# Nanobody design against a Cupriavidus monooxygenase

The target was the antibiotic biosynthesis monooxygenase from Cupriavidus.

Target sequence: MLAVVAQIKVKPGAEAEFEKVAAELVAASRQEKGCLEYTLWRTAETGLYAFTEKYRDADAVDAHRKSEHFRSIGKAMGAFMDGPPNVLRLSAI

Starting nanobody, numbered sequentially along the chain: QVQLVESGGGLVQAGGSLRLSCAASGSTVPLDGMGWYRQAPGKQRELVAVIIDVDRIRYADSVEGRSTISSDNAKNTVYLQLSSLKPEDTAVYYCNAFAWPEDGTMRGMDYWGQGTQVTVSS

The predicted pose of the binder on its target:
Amino acid sequence: MLAVVAQIKVKPGAEAEFEKVAAELVAASRQEKGCLEYTLWRTAETGLYAFTEKYRDADAVDAHRKSEHFRSIGKAMGAFMDGPPNVLRLSAI
Amino acid sequence: QVQLVESGGGLVQAGGSLRLSCAASGSTVPLDGMGWYRQAPGKQRELVAVIIDVDRIRYADSVEGRSTISSDNAKNTVYLQLSSLKPEDTAVYYCNAFAWPEDGTMRGMDYWGQGTQVTVSS
């Protein structure tokens, strides 16, 4: 079982549009067979968000990254990001 | 490196219109989108409008119905038509362009112009 934690800072003034686009990604990602969890979180800092994701195995992670919704919606989210995401890739003990 | 050059700013009376343009040059990779932000004195920079690819357009609520963003893909140029201008629209308007790395990560590369001043007099 594999997990991802991604922290994303959003450009000031783009938060509402980021949330709309990110919700589309969450909904589409939850339909993937190997995706066990996909959740968007607000943090206490305005404009700072996190995704938490769980996958059955490495093939499921690869399927997510190659999906049309990840590539397409990821472009749209990139419009609103303030710098690169901070990404942790995790394996279950 | 991408260079962004804004033009079309200036002084206009309330109720007037302006067309801003932003030309991107020096890019050897496709841009994934372009947009406009503005910053009034003493305020944070805020989104005005963005076009992603060629067909996904979003506007800030403060300018919705009073602005139109469009692009000329052949020229790597984005336009912002502002109408029914108010003194509150006085700001420096910044062009933004962005692209993804080819490796499929969500790492964005952002480029910003130097800004063009829009001043709306009463």

All structures and binding outcomes here are computed predictions, with no measured affinities behind them.

## 1. W100F and G104E

These CDR3 mutations left predicted binding about level with the template (the best design so far, here the starting nanobody). The smaller ring of Phe100 still lay against target Lys75 and Gly78 but no longer reached Gly74. Binder Gly104 had only grazed the target, and glutamate found no lasting partner there. Neither mutation was kept.

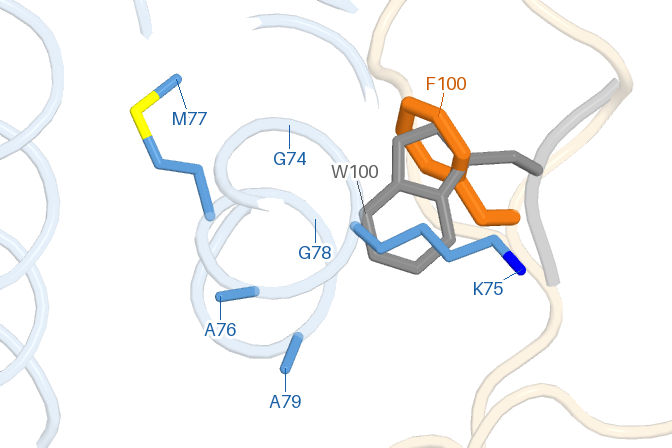
W100F beside target Gly74, Lys75 and Gly78, with the old side chain gray, the new one orange and target residues blue. Dashes in these pictures mark polar contacts in a single prediction; the text follows the consensus of the predictions, so the two can differ.

## 2. D32T and F98D

This pair was predicted to diminish binding and was dropped. In the template, Asp32 of CDR1 formed a salt bridge with target Lys75, and Phe98 of CDR3 covered target Ala79. The variant could not be placed reliably. Removing a charge pair and putting a carboxylate against a nonpolar surface could each have contributed.

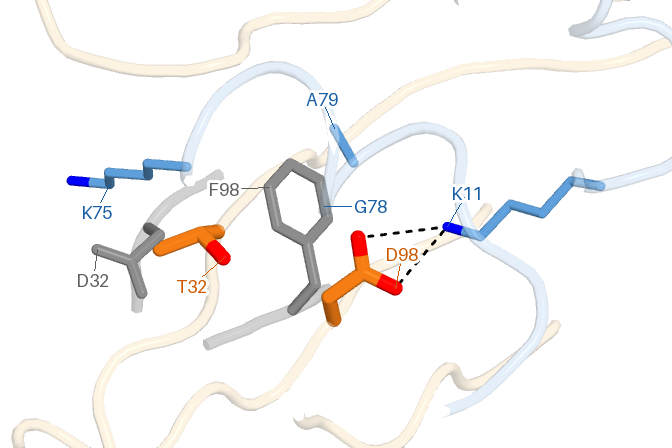
F98D and D32T with target Lys11, Lys75, Gly78 and Ala79.

## 3. I52L, D53P and R58M

These CDR2 mutations gave a predicted gain, and the variant became the template. Leu52 contacted target Phe80, whereas isoleucine had rested on Ala76 and Ala79. Pro53 replaced a salt bridge to target Lys75 with packing against it. Met58 gave up arginine's salt bridge to target Glu17 but lay across Glu17, Lys20, Val21 and Phe80. Nonpolar packing may have suited this patch better than charge pairs, though no single mutation could be credited.

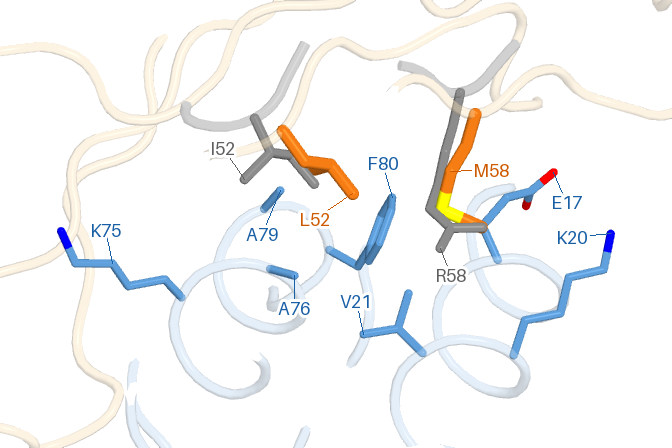
R58M and I52L with target Glu17, Val21, Ala76 and Phe80.

## 4. F98V, W100Y and M106L

Predicted binding hardly moved, and the template stayed. Val98 still touched target Ala79. Position 100 shifted its contact from target Gly78 to Lys75, and position 106 from target Pro85 to Phe70. These largely hydrophobic CDR3 replacements seemed to trade one contact for another of similar worth.

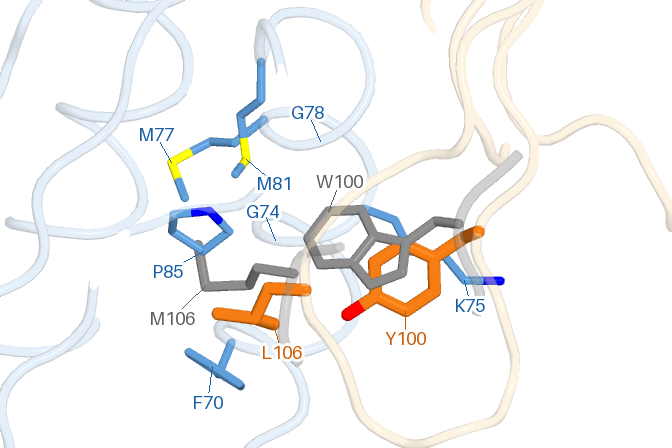
W100Y and M106L with target Phe70, Lys75, Gly78 and Pro85.

## 5. L52S, G104V and R107M

A large predicted loss ruled out this variant. No dependable model of the complex emerged. Binder Gly104 and Arg107 had lacked stable contacts in the template, so suspicion fell on Ser52, small and polar where leucine had met target Phe80. Valine could also have restricted the CDR3 backbone.

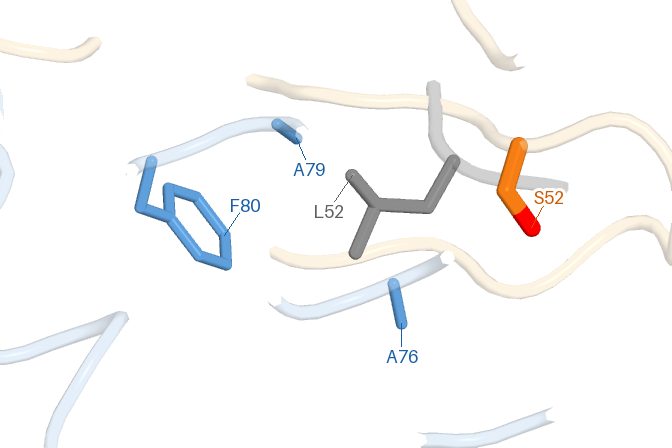
L52S near target Ala76, Ala79 and Phe80.

## 6. L52F, M58R and N96R

Together these were predicted to diminish binding sharply, and they were discarded. The variant's position on the target was uncertain. Binder Leu52 and Met58 had both touched target Phe80, while binder Asn96 had hydrogen-bonded to target Lys11. An arginine facing that lysine might have been repelled, but its effect was not separated from the CDR2 changes.

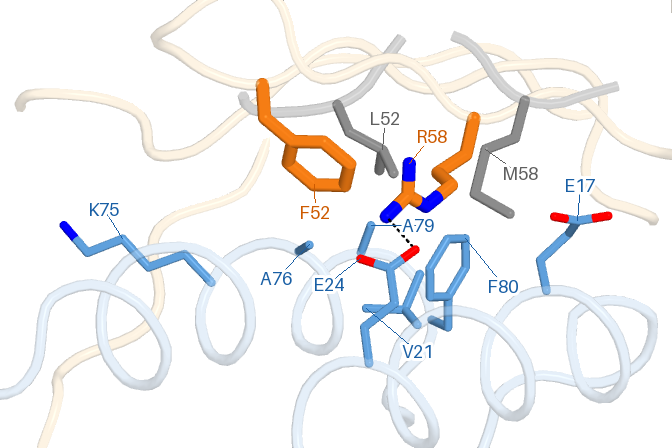
M58R and L52F with target Glu17, Val21, Ala76 and Phe80.

## 7. W100M

This mutation was predicted to boost binding and was carried into the template. Trp100 had rested on target Gly78; methionine kept that contact and added Lys75. A flexible, nonpolar side chain may have followed the helix surface and the lysine's hydrocarbon stem better than a rigid ring.

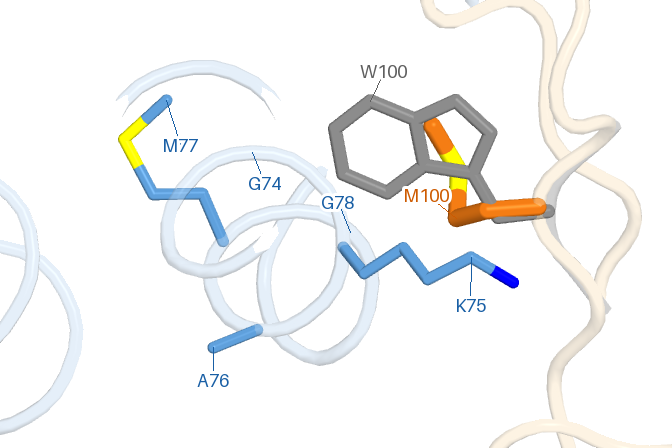
W100M along target Gly74, Lys75 and Gly78.

## 8. D32E and P53T

The result was a predicted loss, so the template stood. Glu32 retained aspartate's charge, yet merely brushed target Lys75 instead of forming a salt bridge. Thr53 lost proline's packing on target Lys75 and Ala76. Binder Leu52 and Met100 also slipped off target Phe80 and Lys75, respectively, suggesting that side-chain length and loop shape mattered here.

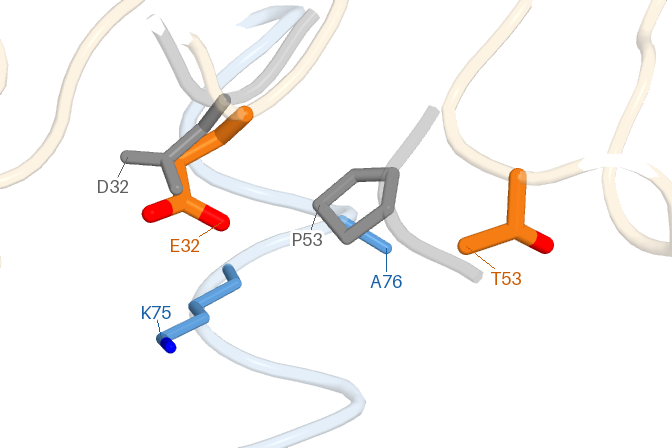
D32E and P53T beside target Lys75 and Ala76.

## 9. R56Q

This lone CDR2 mutation brought a large predicted loss and was rejected. In the template, Arg56 formed a salt bridge with target Glu24. Neutral glutamine could not supply that pairing, which plausibly explained why no trustworthy binding arrangement was found.

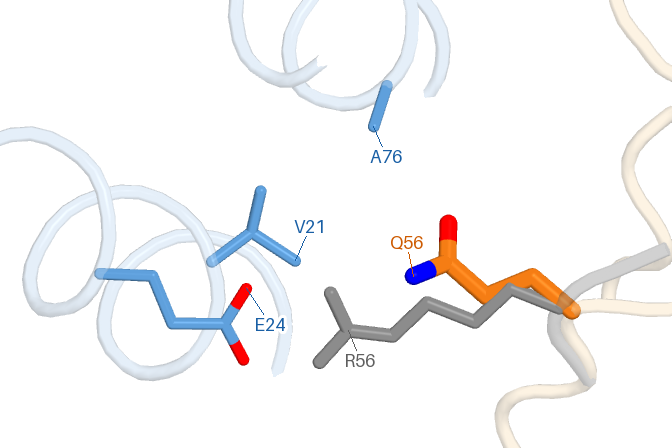
R56Q near target Val21, Glu24 and Ala76, with the variant overlaid on the earlier design's pose.

## 10. D110R

The charge reversal was predicted to diminish binding greatly and was not retained. Asp110 of CDR3 had formed a salt bridge with target Lys11, and the variant could not be modelled convincingly on the target. A long, positive side chain probably repelled or crowded the lysine.

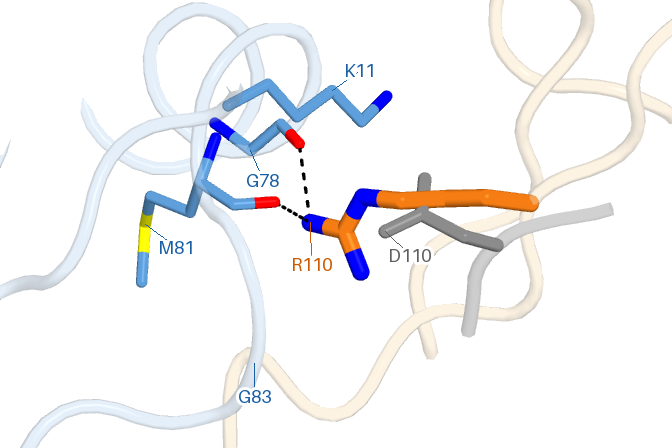
D110R with target Lys11, Gly78, Met81 and Gly83.

## 11. P53I and M100Q

A steep predicted loss left the template unchanged. Binder Pro53 had contacted target Lys75 and Ala76, and binder Met100 had contacted Lys75 and Gly78. The variant had no reliable placement. Losing proline's backbone constraint, making position 100 polar, or both may have loosened the hold on this helix.

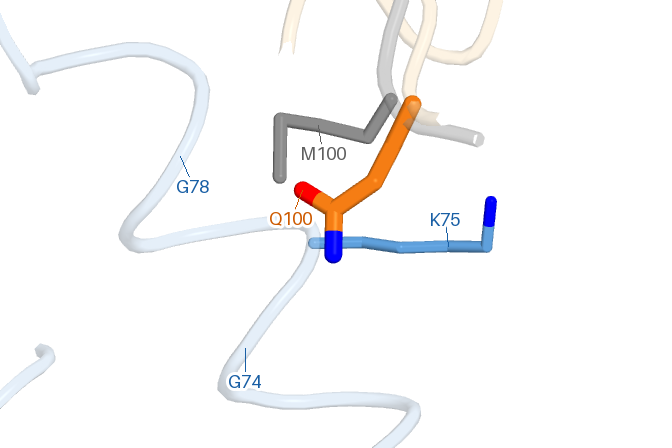
M100Q beside target Gly74, Lys75 and Gly78.

## 12. L52M, R56K and F98I

These mutations were predicted to diminish binding severely and were set aside. Met52 touched target Ala76 instead of Phe80, Ile98 kept target Ala79 but lost Gly78, and binder Pro53 left target Lys75. Lys56 preserved the salt bridge to target Glu24, so that pairing alone was insufficient. Poorer packing was a possible cause, though the contacts did not fully explain so large a drop.

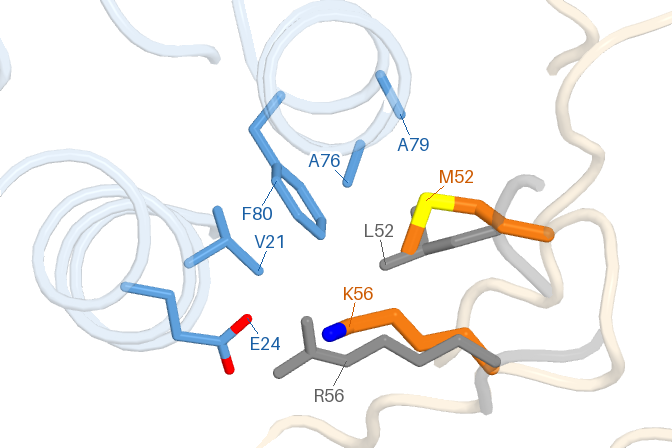
L52M and R56K with target Glu24, Ala76 and Phe80.

## 13. P53F, M58L and R107F

This combination also produced a predicted loss and was not adopted. Phe53 made no lasting contact where proline had, and Leu58 kept target Val21 and Phe80 but lost Glu17 and Lys20. Phe107 spread beyond arginine's contact with target Pro84 to Gly83 and Pro85, and binder Asp61 gained a salt bridge to target Lys20. These additions apparently failed to offset the lost packing.

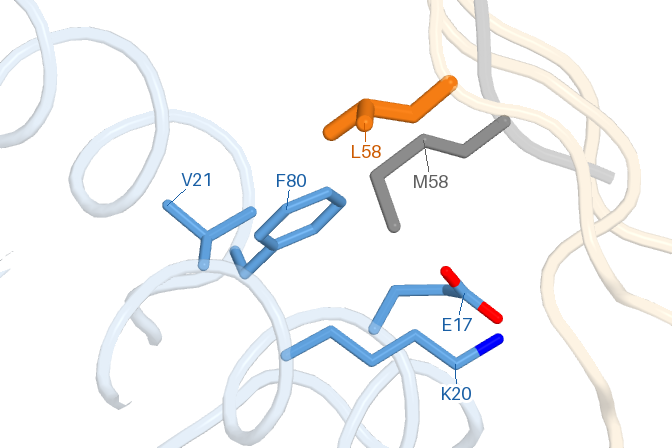
M58L with target Glu17, Lys20, Val21 and Phe80.

## 14. L52W

Tryptophan was predicted to diminish binding, so leucine stayed. Trp52 kept the contact with target Phe80, added Ala76 and Ala79, and hydrogen-bonded to the Ala76 backbone. However, neighboring binder Pro53 lost target Lys75. The bulky ring may have gained its contacts by displacing the loop.

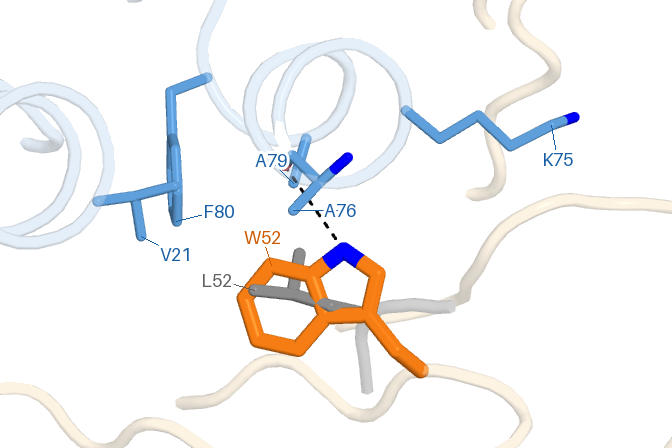
L52W with target Lys75, Ala76, Ala79 and Phe80.

## 15. L52F

On its own, this mutation gave a predicted loss and was dropped. Phe52 likewise extended from target Phe80 to Ala76 and Ala79, and again binder Pro53 left target Lys75. Binder Asp61 paired with target Lys20, but binder Asn96 lost its hydrogen bond to target Lys11. Both aromatic replacements thus appeared to disturb the wider fit.

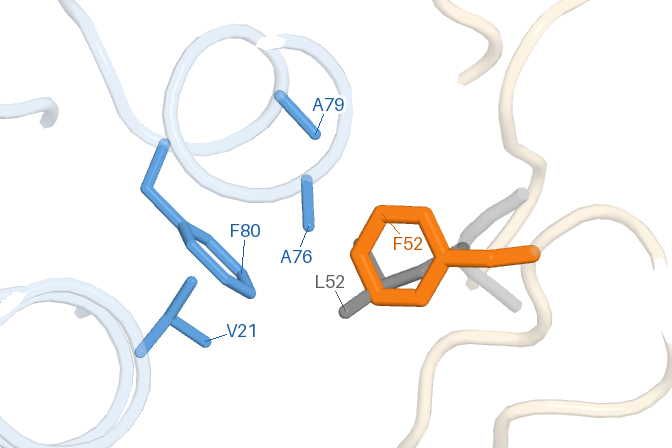
L52F with target Val21, Ala76, Ala79 and Phe80.

## 16. Y59F

Predicted binding was essentially unchanged, and the template kept tyrosine. Either ring at this CDR2 position only skimmed target Glu17, so the hydroxyl probably contributed little. A new contact between binder Tyr37 and target Ala14 brought no clear benefit.

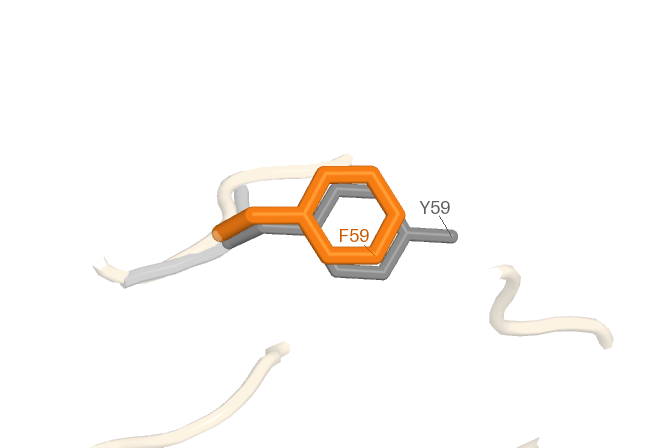
Y59F, with no target residue close enough to be drawn.

## 17. E102D and D110S

This CDR3 pair was predicted to boost binding and became the template. The shorter Asp102 kept the salt bridge to target Arg71 and still lay against Lys75, though it no longer paired with that lysine's charge. Ser110 replaced the salt bridge to target Lys11 with a hydrogen bond. Binder Tyr37 gained target Ala14, while binder Met58 and Met100 lost target Phe80 and Gly78, respectively. These contacts did not readily explain the gain, and neither mutation was tested alone.

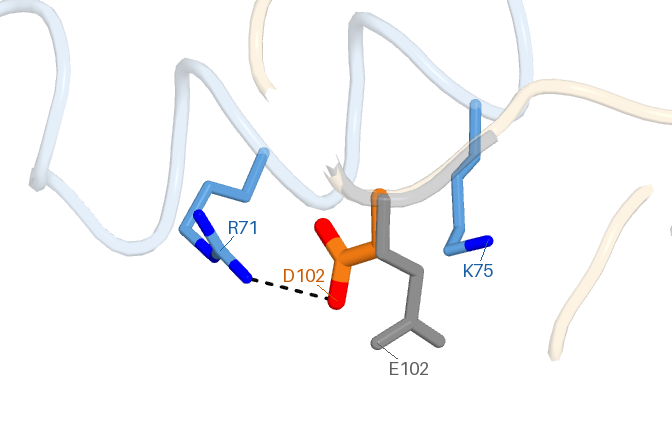
E102D beside target Arg71 and Lys75.

## The resulting design

Variant 17 was the best overall, carrying I52L, D53P, R58M, W100M, E102D and D110S. It showed a large predicted gain over the starting nanobody, with a confidently modelled interface.

Final sequence: QVQLVESGGGLVQAGGSLRLSCAASGSTVPLDGMGWYRQAPGKQRELVAVILPVDRIMYADSVEGRSTISSDNAKNTVYLQLSSLKPEDTAVYYCNAFAMPDDGTMRGMSYWGQGTQVTVSS

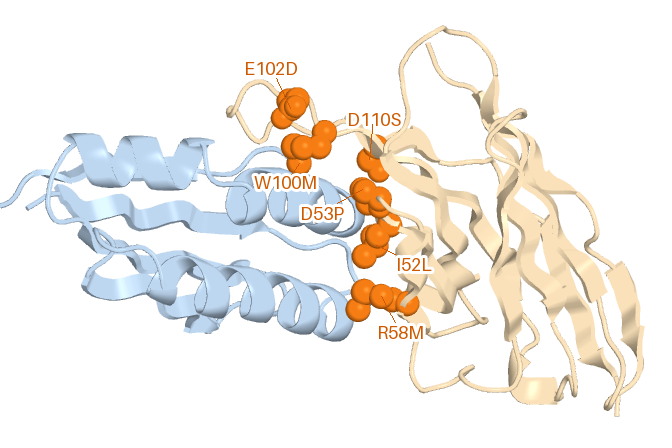
The whole final complex, with the target pale blue, the binder pale orange and side chains that differ from the start as orange spheres.

## What the predictions favored

The predictions favored moderately sized nonpolar side chains along the target's helices. Binder Val50 and Leu52 met target Phe80, Pro53 and Met100 lay against Lys75, and Met58 spanned Glu17, Lys20 and Val21. Binder Phe98 covered target Gly78 and Ala79, and Met106 filled the patch around Phe70, Met77, Met81 and Pro85. Framework Tyr37, Leu47 and Trp112 added contacts around target Lys11 to Glu17.

Complementary charges accompanied this packing: binder Asp32 with target Lys75, Arg56 with Glu24, and Asp102 with Arg71. Facing target Lys11, binder position 110 accepted aspartate or, alongside E102D, a small hydrogen-bonding serine.

The clearest things to avoid, each a predicted loss on its own, were phenylalanine or tryptophan at binder position 52, neutral glutamine at 56 and arginine at 110. Every variant that replaced Pro53 or Asp32 also fared worse, though always with other mutations present. Extra contacts at one position were a poor guide when neighboring residues lost theirs.